The target was acyl carrier protein from Actinomycetes: MPTERVLVDEEILSRLLDIAYDVLGIECDPQGNFFEYGDSLAATQMCSLATNRHGWNITARDVFAWESFTLLAGAIERDEAEREALERKRET

The starting antibody Fv, numbered sequentially along each chain: VH: QVQLVQSGAEVKKPGASVKVSCKASGYTFTDSLINWMRQAPGQGLEWMGWINPGTRVKTYADKFQGRVTFTLDTSISTAYMELSRLRSDDTAVYYCAREPLVDPERGLAYWGQGTLVTVSS VL: DVVMTQSPLSLPVTLGQPASISCRSSQSLDDLNGNTNLHWYLQKPGQSPQLLIYLVSNRASGVPDRFSGSGSGTDFTLKISRVEAEDVGVYYCMQSNGFPDTFGQGTKLEIK

Predicted structure:
């Protein structure tokens, strides 16, 4: 279901891009590599905001490993879905 | 359930290469990093690096740069570690481990069973 | 490299008694997100390492509450409130804050 995947990715992606704007002061290409725009300090600042605003515990390592905002947003989405599924199993 | 199954033990001569496989199941292979570690007999654990099956981005610890290669076959959910120009001090059990994008659980919760590589003359 | 130093390296303990393992890093393991990237593993005889504690003090799934972790900055402690026979093995601290990831030397816990 491409439409549903895009809507969920779009929400997380939009939040990441908002954070990137707050840290860097520019609108980044969603397909772009973060390190084309910022350095490791900026990546760490972005991750701090991600934790504080959304409870995402990503690190600069994750920003490097997933390369682009789109790919990182997709990874966050899938990881949240996996954690929710595991928590549901434990509750039953 | 999440499982990492590694290839069997290997005996090699100095100067040869070894390729250890790590087959993943119970999760989407491209959603987590694969870390590689080794442990020489009677010694502690040593981190070698990781690969992201989703992006193919990889990092090697400096000690292994130039001798280690991480590769993938995503069609069978398998990661590989190849170590070249083997020396006797490369004798160790080699482990793969899953690193999900999970906070607060950033630790390596799922490890393969280990692969003994013995390098002897 | 971040050097991780454990003490003691050998820890004989009587069943039912508490145990404590120290881990010290050569650099702070605090990141700018407010996390402290220090983890503990147990390797039981003949087995792969298993995650015990992540981010200083959080027990991994299935780990009994007799295990606890504490510390900050460069000084960390793993405690076992009452040692059981199944706790035998080698305990490693590990940092994932600096490149490369590094482990402590290990602490071998034995029943005596």
């Amino acid at each position: 279901m491409p439409t549903e995947r895009v809507l969920v990715d779009e929400e997380i992606l939009s939040r990441l891009l908002d954070i990137a704007y707050d840290v860097l002061g520019i609108e980044c290409d969603p397909q772009g590599n973060f390190f084309e725009y910022g350095d490791s300090l900026a990546a760490t600042q972005m991750c701090s905001l991600a934790t504080n605003r959304h409870g995402w515990n990503i690190t600069a390592r994750d920003v490097f490993a997933w390369e682009s905002f789109t790919l990182l947003a997709g990874a966050i989405e899938r990881d949240e879905a996996e954690r929710e599924a595991l928590e549901r199993k434990r509750e039953t | 359930q999440v499982q990492l199954v590694q290839s069997g033990a290997e005996v090699k001569k100095p100067g040869a290469s070894v390729k250890v496989s790590c087959k993943a199941s119970g999760y989407t292979f491209t959603d987590s990093l694969i870390n590689w570690m080794r442990q020489a007999p009677g010694q502690g654990l040593e981190w070698m690096g990781w690969i992201n099956p989703g992006t193919r981005v990889k990092t090697y610890a400096d000690k292994f740069q130039g001798r280690v290669t991480f590769t993938l076959d995503t069609s069978i959910s398998t990661a590989y570690m190849e170590l070249s120009r083997l020396r006797s001090d490369d004798t160790a059990v080699y482990y793969c481990a899953r690193e999900p994008l999970v906070d607060p659980e950033r630790g390596l919760a799922y490890w393969g069973q280990g692969t003994l590589v013995t390098v002897s003359s | 490299d971040v050097v991780m130093t454990q003490s003691p390296l050998s820890l004989p303990v009587t069943l039912g008694q508490p145990a404590s393992i120290s881990c010290r890093s050569s650099q702070s393991l605090d990141d700018l997100n407010g996390n402290t990237n220090l983890h503990w593993y147990l390797q039981k005889p003949g087995q792969s390492p298993q995650l015990l504690i992540y981010l200083v003090s959080n027990r991994a799934s299935g780990v009994p509450d007799r295990f606890s972790g504490s510390g900050s900055g460069t000084d960390f402690t793993l405690k076992i409130s009452r040692v059981e026979a199944e706790d035998v093995g080698v305990y490693y601290c590990m940092q994932s804050n600096g490149f490369p990831d590094t482990f402590g030397q290990g602490t071998k816990l034995e029943i005596k």

All structures and binding outcomes here are predictions, with no experimental measurements behind them.

## Mutant 1: heavy-chain V57I

V57I lengthened a CDR-H2 residue whose contacts were unknown, since the starting design had no reliable pose. It shifted predicted binding unfavorably. The mutant could not be placed either, leaving the loss unexplained.

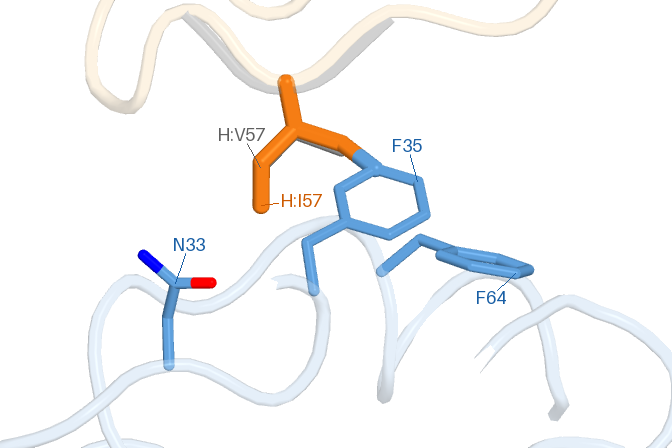
Heavy-chain V57I near target N33, F35 and F64, with the old binder overlaid on the new pose (old side chain gray, new orange, target blue). Throughout, dashed lines are the polar contacts of just the one model drawn; the text counts only contacts that most of the models share.

## Mutant 2: heavy-chain R106Y

R106Y removed a CDR-H3 charge, again with no assignable partner. It was expected to lower affinity. The pose remained too uncertain to suggest why.

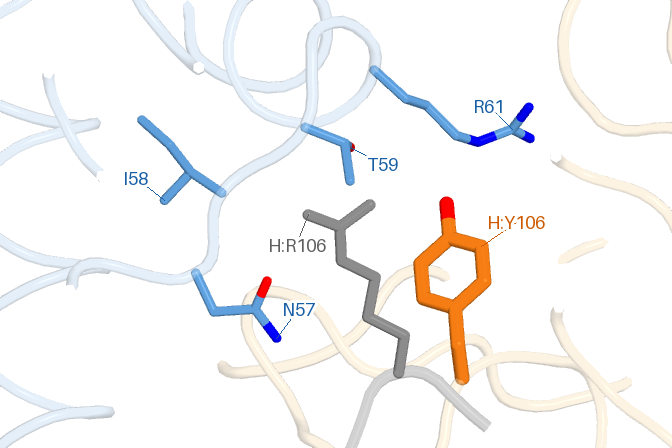
Heavy-chain R106Y near target N57, I58, T59 and R61.

## Mutant 3: heavy-chain N52H

N52H replaced a CDR-H2 asparagine whose contacts were likewise undefined. It greatly helped predicted binding and became the baseline. The complex now had a credible pose, with the histidine against target A65 and W66. Its ring probably covered this nonpolar patch better than the smaller amide could.

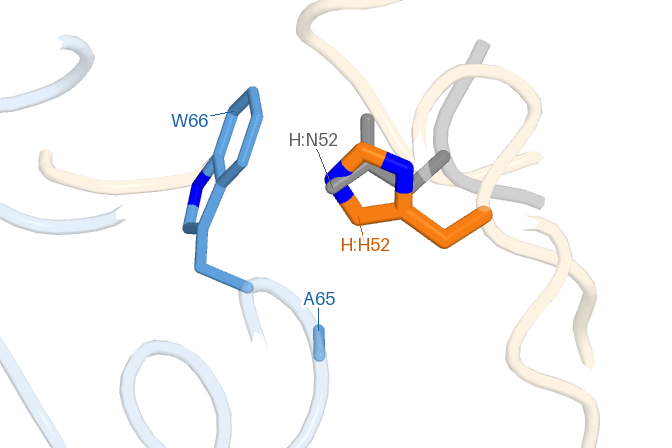
Heavy-chain N52H beside target A65 and W66.

## Mutant 4: heavy-chain L101A + P104T

L101A + P104T altered a CDR-H3 leucine lying against target D62 and W66, and a proline touching target N57 and R83. Placed in the baseline, the pair sharply worsened predicted binding. No dependable pose remained. Lost leucine bulk or a looser loop could have been responsible.

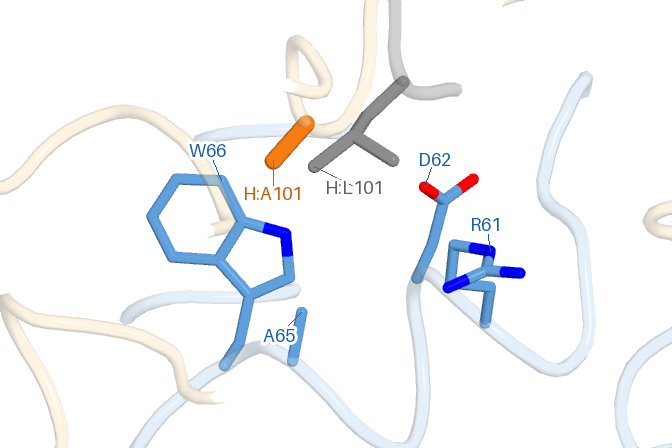
Heavy-chain L101A near target R61, D62, A65 and W66.

## Mutant 5: light-chain D101L

D101L removed the CDR-L3 carboxylate that formed a salt bridge with target R61. It was expected to lower affinity substantially. The binder could no longer be placed reliably, suggesting that this charge pair anchored the interface.

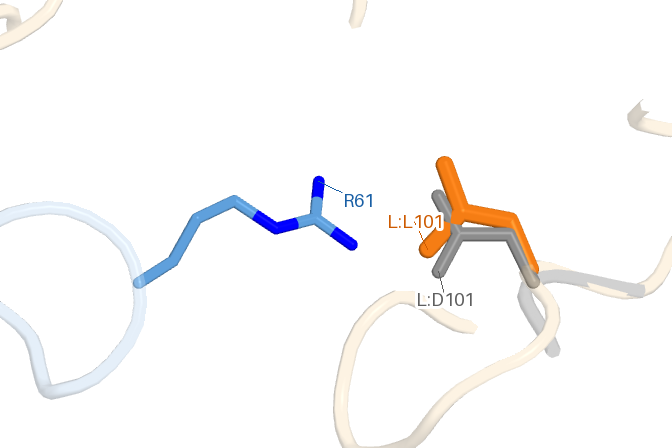
Light-chain D101L overlaid on the earlier pose, beside target R61.

## Mutant 6: light-chain N37F

N37F put a ring at a CDR-L1 position lacking any consistent target contact. It helped predicted binding and was carried forward. The phenylalanine reached target T59, probably filling space that asparagine had left open. Nearby, light-chain D31 met target T44, while light-chain N33 left target C47 and moved its hydrogen bond from the backbone of target S48 to the side chain. Heavy-chain W50 lost contact with target R61.

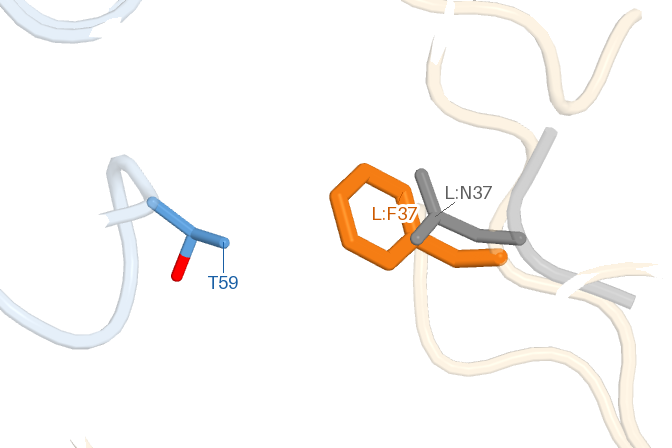
Light-chain N37F beside target T59.

## Mutant 7: heavy-chain D103T + A109N

D103T + A109N changed two CDR-H3 residues. The aspartate shared a backbone hydrogen bond with target N57 but sat near the like-charged target D79; the alanine had no regular partner. Together the mutations shifted predicted binding favorably, and both joined the baseline. Threonine kept the backbone bond and added a hydrogen bond to target R83, while asparagine made no lasting contact. Relief of repulsion was a plausible reason, though neither mutation was tested alone.

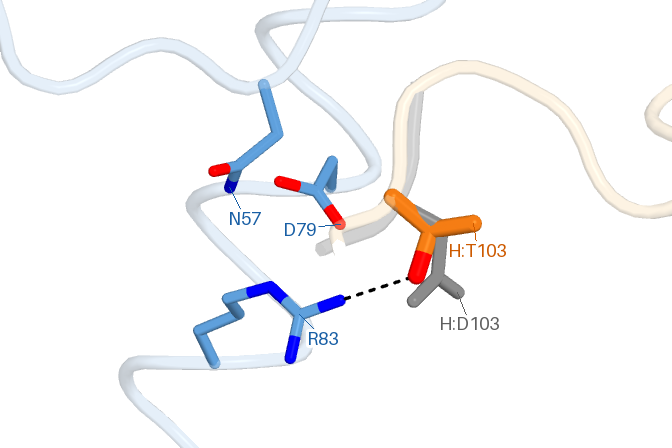
Heavy-chain D103T among target N57, D79 and R83.

## Mutant 8: heavy-chain R106V

R106V replaced an arginine that formed a salt bridge with target D62 and a hydrogen bond to the target N57 backbone. It was expected to lower affinity. Valine kept neither interaction, and packing regained by heavy-chain L33 and L101 apparently could not make up for a long, charged donor.

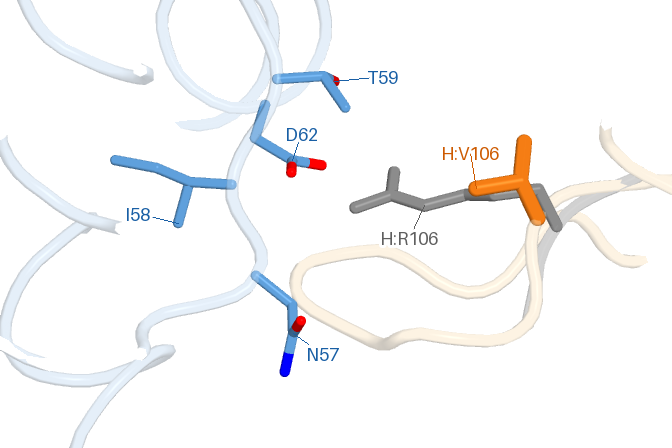
Heavy-chain R106V near target N57, I58, T59 and D62.

## Mutant 9: heavy-chain E105G + R106Y

E105G + R106Y changed that same arginine and the glutamate paired with target R83. This severely hindered predicted binding. Neither new residue held onto the target, and heavy-chain T103 lost its backbone bond to target N57. Removing two salt bridges, perhaps with added flexibility from glycine, likely unsettled the loop.

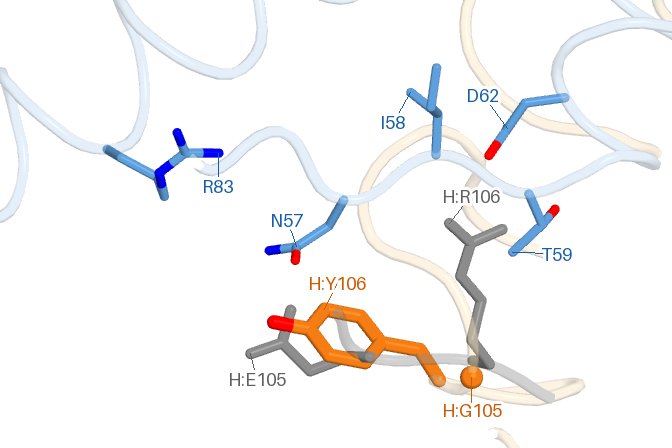
Heavy-chain E105G + R106Y near target N57, T59, D62 and R83.

## Mutant 10: heavy-chain E105S + light-chain N33L

This pair replaced the glutamate bridging to target R83 and an asparagine hydrogen-bonded to target S48. In the baseline, it shifted modelled binding unfavorably. Serine found no stable partner, while leucine rested on target T44, Q45 and S48. The broader packing seemingly did not repay the lost polar interactions, though each mutation's share was unclear.

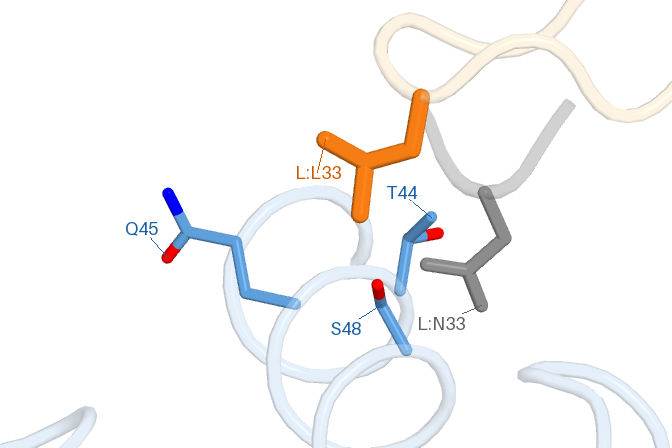
Light-chain N33L near target T44, Q45 and S48, with the old binder overlaid on the new pose.

## Mutant 11: heavy-chain T55D + light-chain F37I

Here the threonine had bonded to the target A65 backbone and touched target W66, and the phenylalanine had covered target T59. Replacing both was expected to lower affinity greatly. Aspartate bonded to the backbone of target E67 but lay near its negative side chain, and isoleucine fell away from target T59. Repulsion and lost packing could both have contributed.

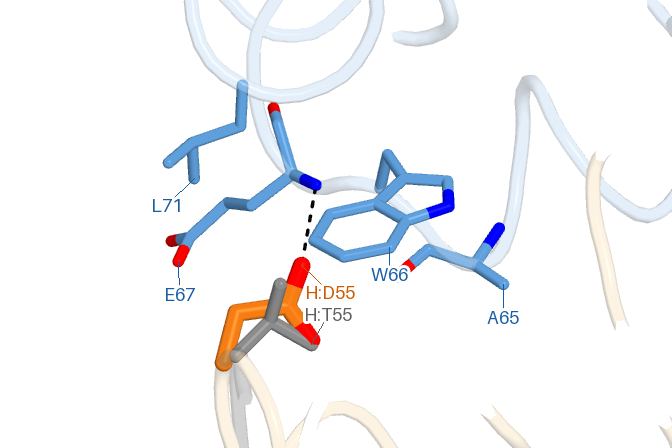
Heavy-chain T55D near target A65, W66, E67 and L71.

## Mutant 12: heavy-chain L101R + light-chain D31H

These mutations replaced a leucine resting on target D62 and an aspartate against target T44. They strongly hindered predicted binding. Arginine formed salt bridges with target D79 and E82 but approached the positive target R78; histidine only grazed target T44. Heavy-chain V102 and T103 lost their backbone hydrogen bonds to the target, so the new bridges may have come at the cost of CDR-H3's seating.

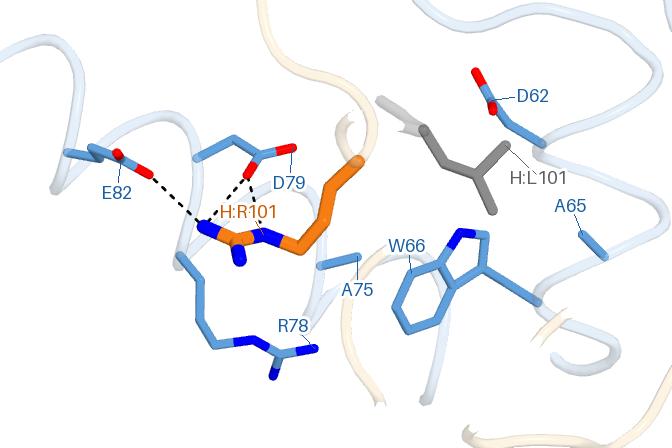
Heavy-chain L101R among target D62, W66, R78, D79 and E82.

## Mutant 13: light-chain L32Q

L32Q put a polar side chain where leucine touched target L41 and T44. It left predicted binding about where it was and was not retained. Glutamine kept only the T44 contact, suggesting that target L41 contributed little here.

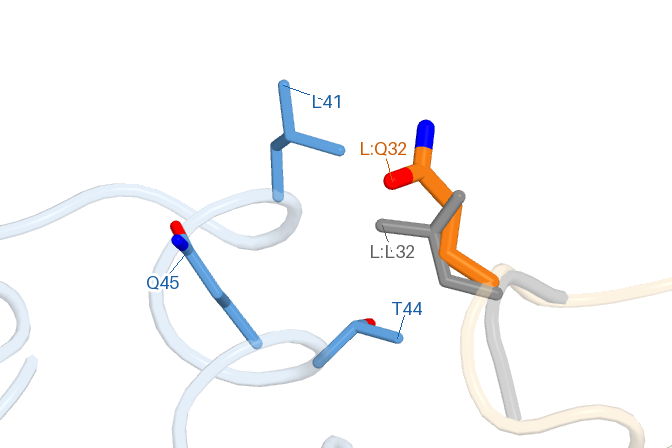
Light-chain L32Q beside target L41, T44 and Q45.

## Mutant 14: heavy-chain L101H

L101H changed only the leucine over target D62. It was expected to lower affinity markedly. Histidine packed against and hydrogen-bonded to target D62 and W66, but heavy-chain D31, heavy-chain E99 and light-chain D31 all lost packing. With the earlier alanine and arginine pairs, this suggested that leucine's shape and nonpolar character suited the surrounding interface.

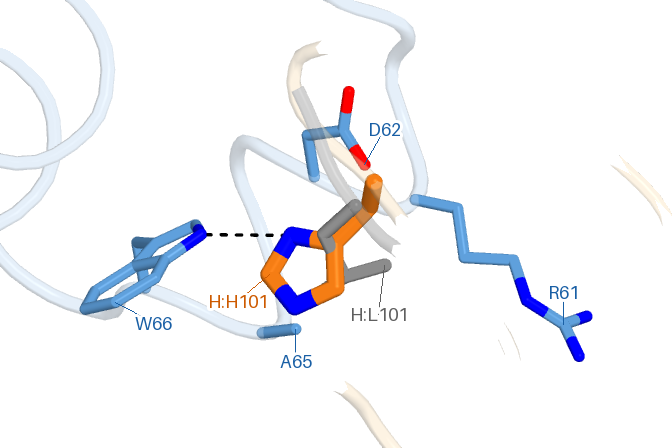
Heavy-chain L101H near target R61, D62, A65 and W66.

## Mutant 15: heavy-chain P104D

P104D replaced the proline against target N57 and R83. It was essentially binding-neutral in the prediction, and the baseline kept proline. Aspartate hydrogen-bonded to target N57 and formed a salt bridge with target R83, gains perhaps offset by desolvation and lost rigidity.

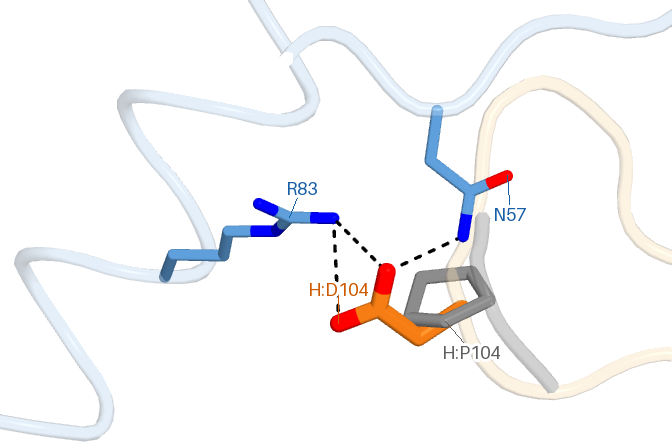
Heavy-chain P104D beside target N57 and R83.

## Mutant 16: heavy-chain E99D + light-chain S96R

Both mutations bordered target R61, with which the glutamate packed and formed a salt bridge, and which the serine only brushed. Together they shifted predicted binding very unfavorably. The shorter aspartate lost contact, and the new arginine brought positive charge close to target R61. Either could have spoiled the acidic site holding that residue.

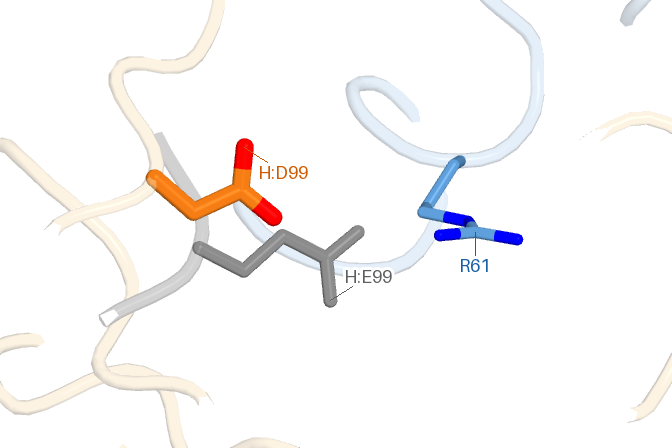
Heavy-chain E99D beside target R61.

## The best design and what the target wants

Mutant 7 was the best design, with predicted binding far better than the start. It carried heavy-chain N52H + D103T + A109N and light-chain N37F: VH: QVQLVQSGAEVKKPGASVKVSCKASGYTFTDSLINWMRQAPGQGLEWMGWIHPGTRVKTYADKFQGRVTFTLDTSISTAYMELSRLRSDDTAVYYCAREPLVTPERGLNYWGQGTLVTVSS VL: DVVMTQSPLSLPVTLGQPASISCRSSQSLDDLNGNTFLHWYLQKPGQSPQLLIYLVSNRASGVPDRFSGSGSGTDFTLKISRVEAEDVGVYYCMQSNGFPDTFGQGTKLEIK

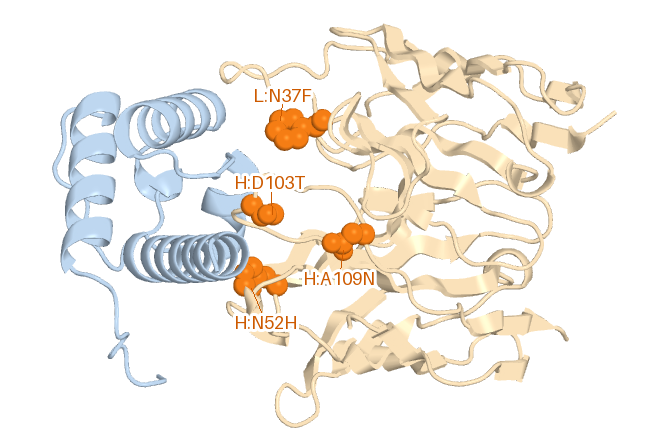
The final complex, with the target pale blue, the binder pale orange and side chains differing from the start as orange spheres.

The predictions favored complementary charges: heavy-chain E99 and light-chain D101 around target R61, heavy-chain R106 against target D62, and probably heavy-chain E105 against target R83. They also favored rings at heavy-chain 52, over target A65 and W66, and at light-chain 37, over target T59. CDR-H3 did best with leucine at 101 and, on paired evidence only, neutral threonine at 103. Between them, heavy-chain V102 nestled among target I58, A75 and I76, though it was never varied. Light-chain 32 and heavy-chain 104 each tolerated a polar replacement.

The predictions argued against stripping or shortening the salt-bridging side chains, and, mostly from paired mutations, against placing like charges near target R61, E67, R78 or D79. Extra local contacts were generally a poor trade when established ones gave way.